# Reading a Charged and Greasy Face: A Nanobody against Rrp41

## The chemical problem

The target is Rrp41, a subunit of the RNA exosome, and the binder is a nanobody. The site sets two demands side by side. Lysine-rich stretches call for negative charge, while greasy patches call for side chains that shun water, and a few acidic residues lie close to both. A binder must match each kind of surface without putting the wrong charge or the wrong bulk against its neighbour.

Both the structures and the outcomes described here were computed, not measured; whether any of these designs binds in reality is unknown. Residues are numbered sequentially along each chain as shown, not by an antibody scheme.

Target, Rrp41: MEEPEQLITDGKRIDDRKPEEMRPLKIEAGVLKKADGSAYLELGKNKVLAAVYGPRELHPRHLQRPDRAVLTCRYDMAPFSVEERARPGPSRRSREISKVSREALEPALFLQKYPRAGIEVSMEILQAGAGTRTAGISAASVALADAGIPMRDLVASLAAGKADDTIVLDLGKEEDQLGEADMPIAYMPQKEQITLLQMDGNFSPDEFDEALELAIEGCKQVYEKQREALSKKYAKEEKK

Starting nanobody: EVQLVESGGGLVQAGGSLRLSCVASGIDANPDFMAWYRQPPGNERDWVATIDGDDTIYADSVKGRFTVSRDNAKNTLYLQMNSLEPEDTATYYCWDFGLDIWGQGTLVTVSS

Modelled complex:
């Protein structure tokens, strides 16, 4: 039995956005004094806290690499419902997101500059609202820059997808659950390089091209907000 | 066994104040990294505030009105809520990021 439900009505999405619009985005750099770099990010209902520690000597020594730093990413999320029981240890999803986040961020870093060191990135999802992995990656990139770690570019991350046969930017909760396809990407705008591309569901070749172009344009909007957040912090520090 | 127990909720007039407490019991609680959440009636859970060591971060809706703090000697997390408004009505929960557990919650009702 299938319940009919429209995701697009009169050219508008469930949350009144046009197909090409992203949710409201806010980014603040340098929010944790204890971290070497940090960022707080809101994307719609998503609230994400990223923290960076390092570069610092990696311990124990057997984990070190003699020719580069080791990047470690940790992704954690509180459960949505208080009725859900706590689960022990990291989930498979949490481990998978940690791995893809590391892979999305590594191409932007000069890890060979820091032999035998470690860089730790944590992404804490304080409140979830769909698209947490792309929000996490985008926040982590700002936190890395805030830590003063040299980067080839910032990494911006956002998804496009398909809902009711319409290509849409930045899927909300209903579109993520009920839509036909989802394509999160991570992108370095200055380098014009994709560092993550995942796809769930089906796109025709023309739909794939349209979704990818839309996701890249969305990442450029994220990038501008990331730059603004970092520039705003620098201006505050000069006035001290 | 490890538990988080919230207390201090109740009925309060708009403009009033309450202090919520969260006591962690058990061996492996990590009181340095905790948060407050709230769930208004019929709505989704909302993040309120996080304490991480000496750092505190607040949701925009509560900045300047709510203060999170801790007493390490009592292993207790506090949420001081001032200038309460009817929209602050919710069940309040604490969360310990090291233990991945919720407390039972404490109800706060703010009347106009």
């Amino acid at each position: 039995m299938e319940e009919p439900e429209q995701l697009i009505t009169d050219g508008k999405r469930i949350d009144d956005r046009k197909p090409e619009e992203m949710r409201p985005l806010k980014i603040e750099a340098g929010v944790l004094k204890k971290a070497d770099g940090s960022a707080y990010l809101e994307l719609g209902k998503n609230k994400v806290l990223a923290a960076v520690y390092g570069p610092r000597e990696l311990h124990p020594r057997h984990l070190q690499r003699p020719d580069r730093a080791v990047l470690t990413c940790r992704y954690d999320m509180a459960p949505f419902s208080v009725e859900e029981r706590a689960r022990p240890g990291p989930s498979r999803r949490s481990r998978e997101i940690s791995k893809v986040s590391r892979e999305a961020l590594e191409p932007a870093l000069f890890l060979q500059k820091y032999p035998r060191a470690g860089i730790e990135v944590s992404m804490e999802i304080l409140q979830a609202g769909a698209g947490t992995r792309t929000a996490g990656i985008s926040a982590a990139s700002v936190a890395l820059a805030d830590a003063g770690i040299p980067m080839r570019d910032l990494v911006a991350s956002l998804a496009a997808g398909k809902a009711d046969d319409t290509i849409v930017l930045d899927l909300g909760k209903e579109e993520d659950q009920l839509g036909e396809a989802d394509m999160p990407i991570a992108y370095m705008p200055q380098k014009e390089q994709i560092t993550l591309l995942q796809m769930d569901g089906n796109f025709s070749p023309d739909e794939f091209d349209e979704a990818l172009e839309l996701a890249i344009e969305g990442c450029k909007q994220v990038y501008e907000k990331q730059r603004e957040a970092l520039s705003k912090k620098y201006a505050k520090e000069e006035k001290k | 066994e490890v538990q988080l127990v919230e207390s201090g909720g109740g009925l309060v007039q708009a403009g009033g104040s309450l202090r919520l407490s969260c006591v962690a019991s058990g061996i492996d609680a990590n009181p340095d990294f905790m948060a407050w959440y709230r769930q208004p009636p019929g709505n989704e859970r909302d993040w309120v505030a996080t304490i991480d060591g000496d750092d505190t971060i607040y949701a925009d809706s509560v900045k300047g009105r709510f203060t999170v703090s801790r007493d390490n000697a009592k292993n207790t997390l506090y949420l001081q809520m001032n200038s309460l408004e009817p929209e602050d009505t919710a069940t309040y929960y604490c969360w310990d990021f090291g233990l991945d557990i919720w407390g039972q919650g404490t109800l706060v009702t703010v009347s106009s």

In the starting model, the binder's CDR2 faced the target's loop from Val31 to Lys34. Asp52 formed a salt bridge with Lys34, Asp55 hydrogen-bonded to the backbone of Lys33 and Lys34, and Ile57 rested against Val31, Leu32 and Leu49. The framework contributed Tyr37, Asp46 and Trp47 along the target strand at Leu126 and Gln127, with Asp60 paired to Lys26. From CDR3, Phe97 met Glu124 and Leu126, while Trp95 and the neighbouring framework residue Trp102 covered Ala78 and Pro79. Each round below changed the parent, meaning the best design so far.

## The lysine loop and the neighbouring strand

Round 1 made the edit D52N in CDR2. Its predicted effect was neutral, and the parent was kept. The parent's Asp52 had paired with the target's Lys34; Asn52, which carries no charge, made only slight contact with Lys34, Leu32 and Tyr53. Elsewhere, the binder's Phe97 lost its contact with Glu124, and its Asp100 came near the target's Asp76, an unfavourable pairing of like charges. Since the ranking hardly moved, the salt bridge from Asp52 probably added little to the prediction.

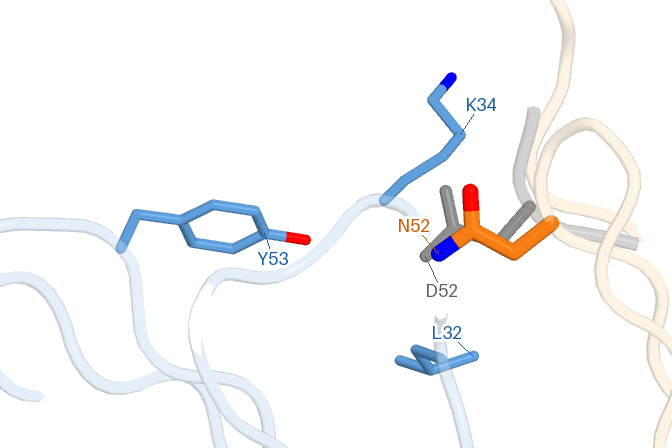
Close-up of D52N, with the old side chain in gray, the new one in orange and the target's Leu32, Lys34 and Tyr53 in blue. These views use one predicted model apiece and draw its polar contacts as dashes; the discussion ignores those that don't recur across predictions.

Round 2 turned to CDR3 with F97L. Predicted binding was far weaker, so the edit was dropped. In the parent, Phe97 lay against the target's Glu124 and Leu126. With Leu97 the model could no longer place the binder with confidence, which leaves no new contacts to interpret. Leucine is also hydrophobic, but it is smaller and has no aromatic ring; the likely inference is that this spot needs the ring's bulk.

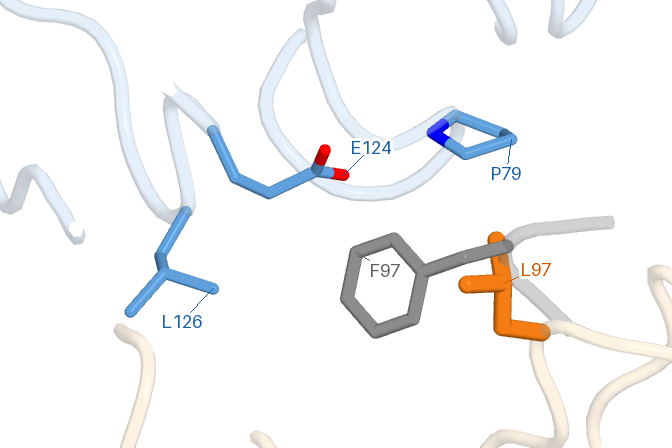
Close-up of F97L, with the target's Pro79, Glu124 and Leu126.

Round 3 returned to CDR2 with D55K, which reversed a charge. The predicted effect was strongly negative, and the parent stood. Asp55 had touched the target's Leu32 and Lys33, and its side chain had hydrogen-bonded to the backbone of Lys33 and Lys34. The model gave no trustworthy placement for the Lys55 version. A positive side chain set among the target's lysines would be expected to be repelled, which plausibly accounts for the loss.

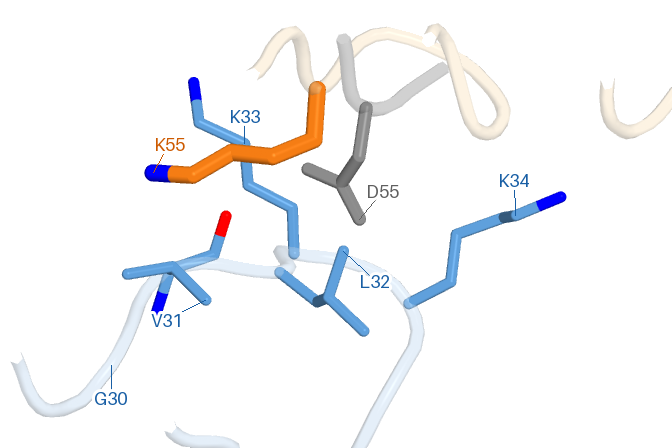
Close-up of D55K, with the target's Gly30, Val31, Leu32, Lys33 and Lys34.

## The greasy patch at Val31 and Leu49

Round 4 tried I57L, also in CDR2. Predicted binding was essentially unchanged, and Ile57 remained in the parent. Ile57 had rested against the target's Val31, Leu32 and Leu49; Leu57 kept Val31 and Leu49 but gave up Leu32. The two side chains have the same number of carbons and are equally free of polar groups, which probably explains why one could stand in for the other.

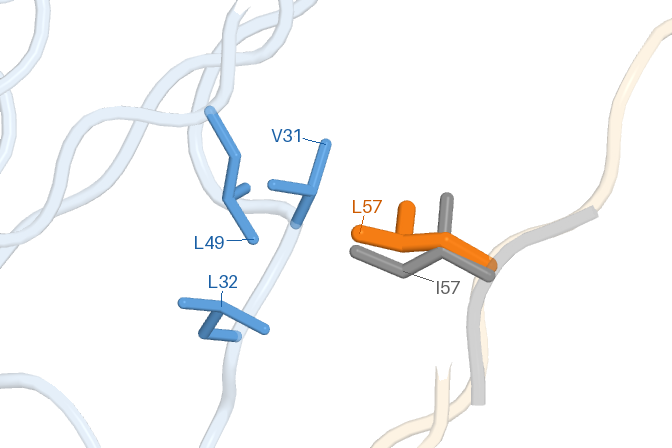
Close-up of I57L, with the target's Val31, Leu32 and Leu49.

Round 5 placed an aromatic ring at the same position with I57F. Predicted binding was weaker, and the edit was not carried forward. Phe57 still met Val31 but lost Leu32 and Leu49, and the binder's Trp47 lost its contact with the target's Tyr40. Phenylalanine is just as hydrophobic in character as isoleucine, so its larger size is the more likely source of trouble.

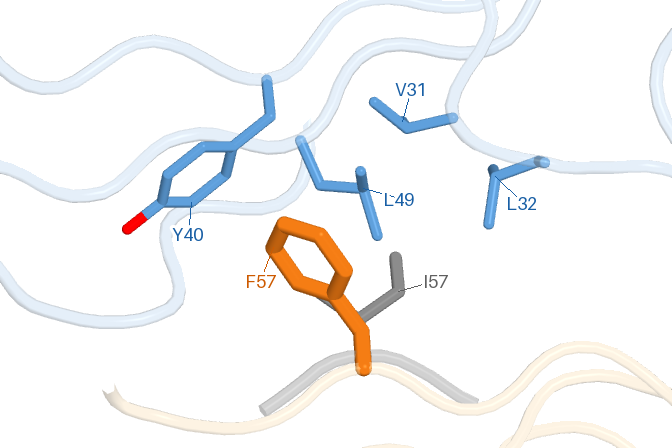
Close-up of I57F, with the target's Val31, Leu32, Tyr40 and Leu49.

Round 6 went the other way in size, with I57V. This, too, was predicted to bind less strongly, and the parent held. Val57 made only glancing contact with Val31, Leu32 and Tyr40, where Ile57 had been well packed, and the binder's Phe97 lost Leu126. Valine is one carbon shorter than isoleucine, and that missing bulk probably left the patch poorly filled.

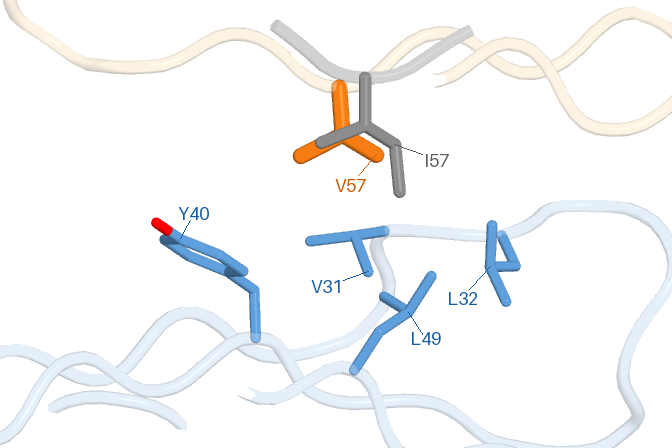
Close-up of I57V, with the target's Val31, Leu32, Tyr40 and Leu49.

Round 7 moved back to the lysine loop with D55E, an edit that keeps the negative charge and lengthens the side chain. Predicted binding fell sharply, and Asp55 stayed in the parent. Its contacts with Leu32 and Lys33, and its hydrogen bonds to the backbone of Lys33 and Lys34, could not be compared with anything new, because the model found no reliable placement with Glu55. Charge alone therefore seems not to be enough here; the extra length is the likely problem.

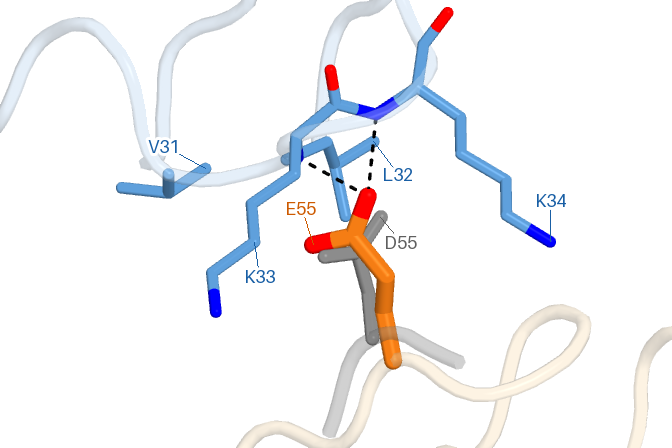
Close-up of D55E, with the target's Val31, Leu32, Lys33 and Lys34.

Round 8 set a tyrosine on the greasy patch with I57Y. The predicted effect was heavily negative, and the edit was left behind. Ile57's packing on Val31, Leu32 and Leu49 had no dependable counterpart in the new model, whose placement of the binder was uncertain. Tyrosine is bulkier than isoleucine and also carries a polar hydroxyl, a combination that probably suits this patch badly.

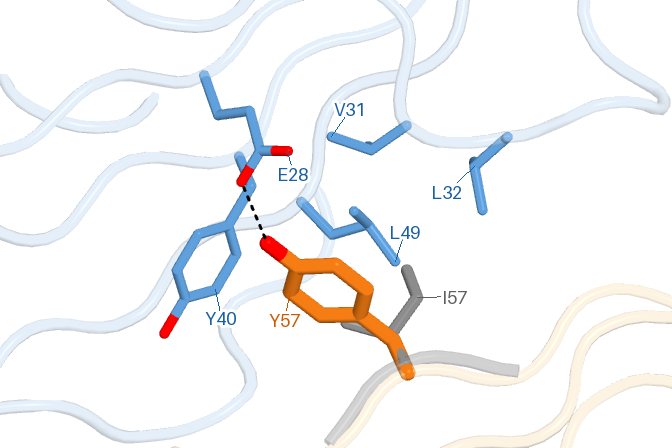
Close-up of I57Y, with the target's Glu28, Val31, Leu32, Tyr40 and Leu49.

## The tip of CDR3, with CDR2 revisited

Round 9 made D100Y near the end of CDR3. The prediction was level with the parent, which was retained. Asp100 had only brushed the target's Ala86 and Arg87. Tyr100 hydrogen-bonded through its side chain to the backbone of Met77 and lay against Pro79. These look like useful gains, yet the ranking did not follow, and the contacts do not say why.

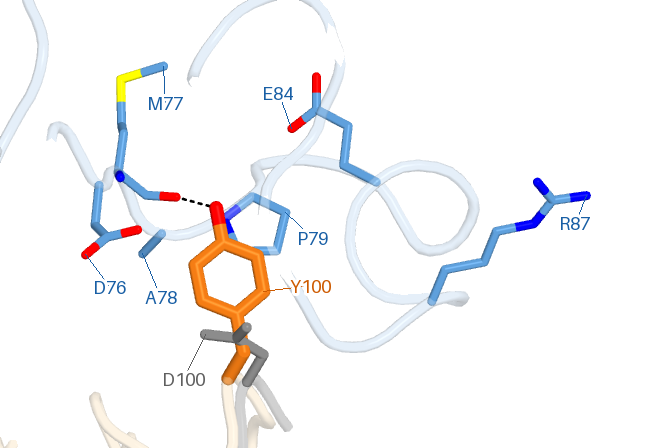
Close-up of D100Y, with the target's Asp76, Met77, Ala78, Pro79, Glu84 and Arg87.

Round 10 tested D55L, replacing the acid in CDR2 with a greasy side chain. Predicted binding was much weaker, and the parent was unchanged. Asp55 had both touched the loop at Leu32 and Lys33 and hydrogen-bonded to the backbone of Lys33 and Lys34. Leucine cannot form such side-chain hydrogen bonds and has no charge to offer the lysines, a likely reason that the model lost confidence in the binder's placement.

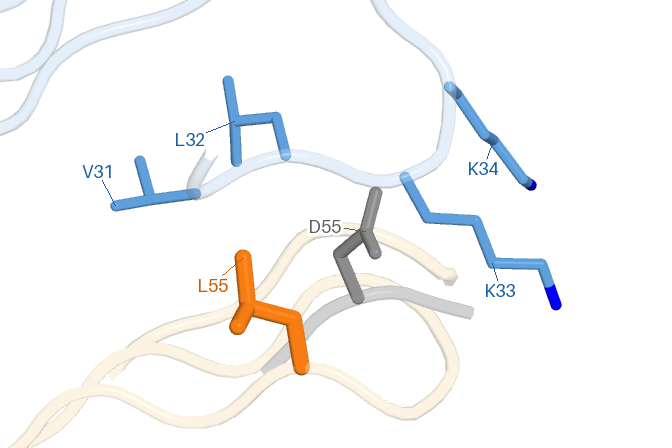
Close-up of D55L, with the target's Val31, Leu32, Lys33 and Lys34.

Round 11 introduced L99R in CDR3. Predicted binding was stronger, and the design with Arg99 became the new parent. Leu99 had made no lasting contact with the target, and Arg99 did little more than graze Pro88. The edit added a positive charge, but the contacts show no partner for it, so the gain remains unexplained.

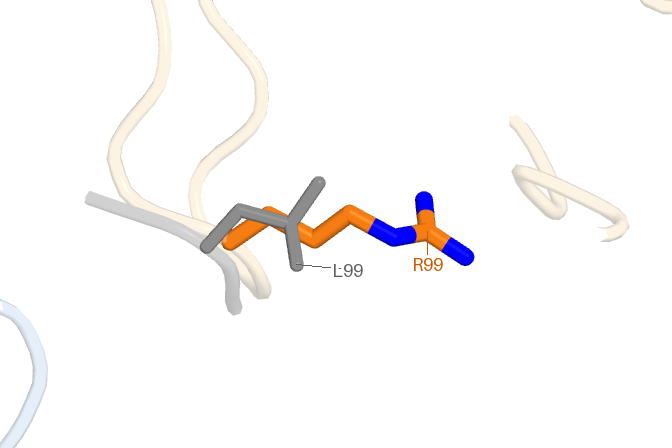
Close-up of L99R, where no target residue is close enough to be drawn.

## CDR1, the acidic edge and the lysine loop

Round 12 made F33L in CDR1, on the parent carrying Arg99. Predicted binding was weaker, and Phe33 was kept. Both the old and the new side chain packed on the target's Glu124, so the list of contacts alone does not separate them. Leucine is smaller and lacks the aromatic ring, and it may simply cover less of the surface.

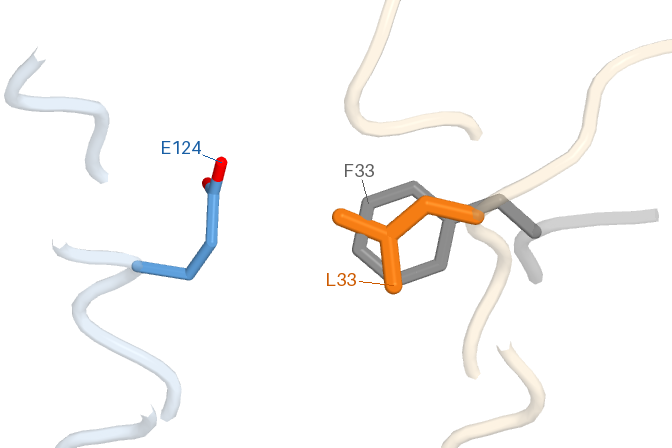
Close-up of F33L, with the target's Glu124.

Round 13 repeated D100Y, now beside Arg99. Once more the predicted effect was neutral, and Asp100 remained. In this parent, Asp100 lightly touched Pro88 and Gly89; Tyr100 instead formed a hydrogen bond with the target's Asp76. As in the earlier test of this edit, a new polar contact brought no predicted benefit, for reasons the contacts leave open.

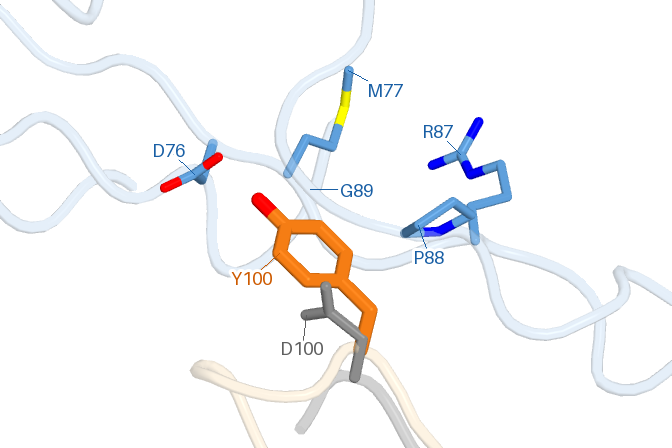
Close-up of D100Y, with the target's Asp76, Met77, Arg87, Pro88 and Gly89.

Round 14 put a lysine at the same position with D100K. Predicted binding was stronger, and this edit was carried forward together with L99R. Where Asp100 had made only faint contact with Pro88 and Gly89, Lys100 formed a salt bridge with Asp76. The binder's Trp102 lost its contact with Pro79 in the same model. Exchanging a negative charge for a positive one near an acidic residue is the probable source of the gain.

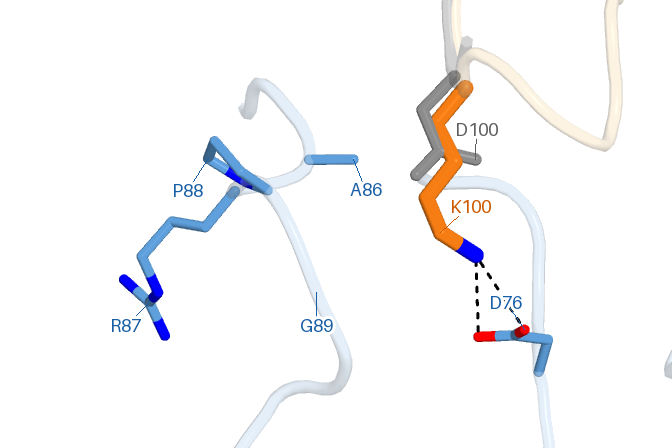
Close-up of D100K, with the target's Asp76, Ala86, Arg87, Pro88 and Gly89.

Round 15 tried D55E again, on the parent carrying Arg99 and Lys100. Predicted binding was weaker, though the drop was smaller than in the earlier test, and Asp55 was retained. This time the binder was placed clearly enough to compare. Asp55 packed on Leu32 and Lys33, hydrogen-bonded to the backbone of Lys33 and Lys34, and formed a salt bridge with Lys33. Glu55 kept the packing and the hydrogen bond to Lys33, but lost the one to Lys34 and the salt bridge. The binder's Asp52 also lost its salt bridge with Lys34. The longer acid again appears to suit the loop less well.

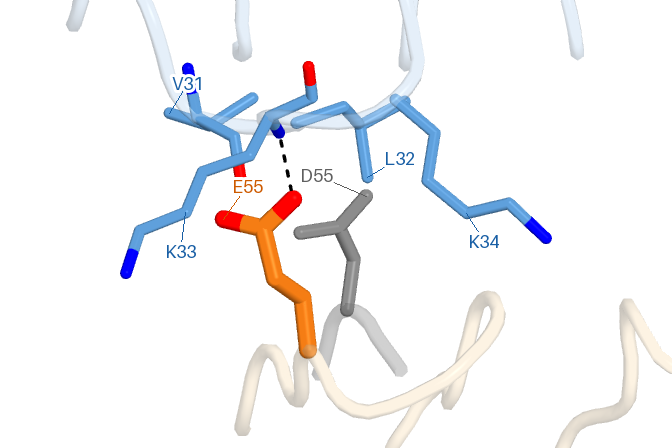
Close-up of D55E, with the target's Val31, Leu32, Lys33 and Lys34.

## The best design and what this target wants

The best design overall was the parent from round 14, which differs from the start by L99R + D100K. Its predicted binding was far stronger than that of the starting nanobody, and its modelled interface was confident.

Final nanobody: EVQLVESGGGLVQAGGSLRLSCVASGIDANPDFMAWYRQPPGNERDWVATIDGDDTIYADSVKGRFTVSRDNAKNTLYLQMNSLEPEDTATYYCWDFGRKIWGQGTLVTVSS

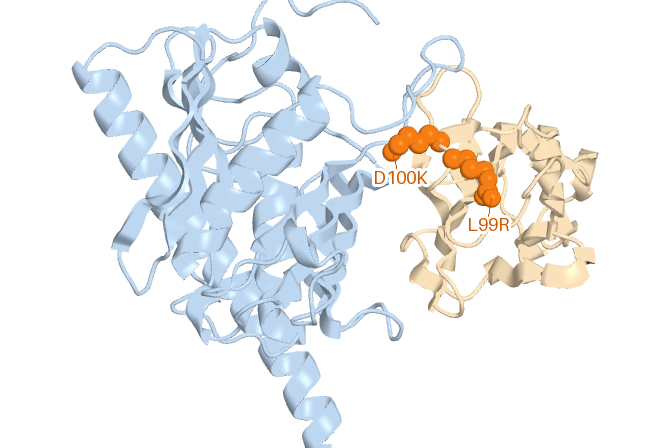
The whole final complex, with the target in pale blue, the binder in pale orange and the side chains that differ from the start as orange spheres.

The predictions favor a short acid at binder position 55, facing the target's Lys33 and Lys34. Lysine, leucine and glutamate all did worse there, so negative charge appears necessary but not sufficient. Position 52 was more forgiving: asparagine matched aspartate in the one parent where it was tried.

Position 57 needs a mid-sized aliphatic side chain against Val31 and Leu49. Isoleucine and leucine ranked alike, while valine was probably too small and phenylalanine too large; tyrosine, both large and polar, fared worst. At positions 97 and 33, phenylalanine was preferred to leucine, much more strongly at 97, where the ring meets Glu124 and Leu126.

At position 100, near the target's Asp76, lysine was favored, and tyrosine was no better than aspartate. Arginine at 99 also helped, although no contact explains it, and it is a less certain guide to other designs.

Tyr37, Asp46, Trp47, Asp60 and Trp95 keep their modelled contacts in the final design. None of them was varied, so their importance is inferred from the structure alone. For a new binder, the predictions favor compact negative charge at the lysine loop, well-fitted greasy side chains beside it, aromatic rings near Glu124 and positive charge near Asp76. They advise against positive charge or extra length at position 55, and against aromatic bulk at position 57.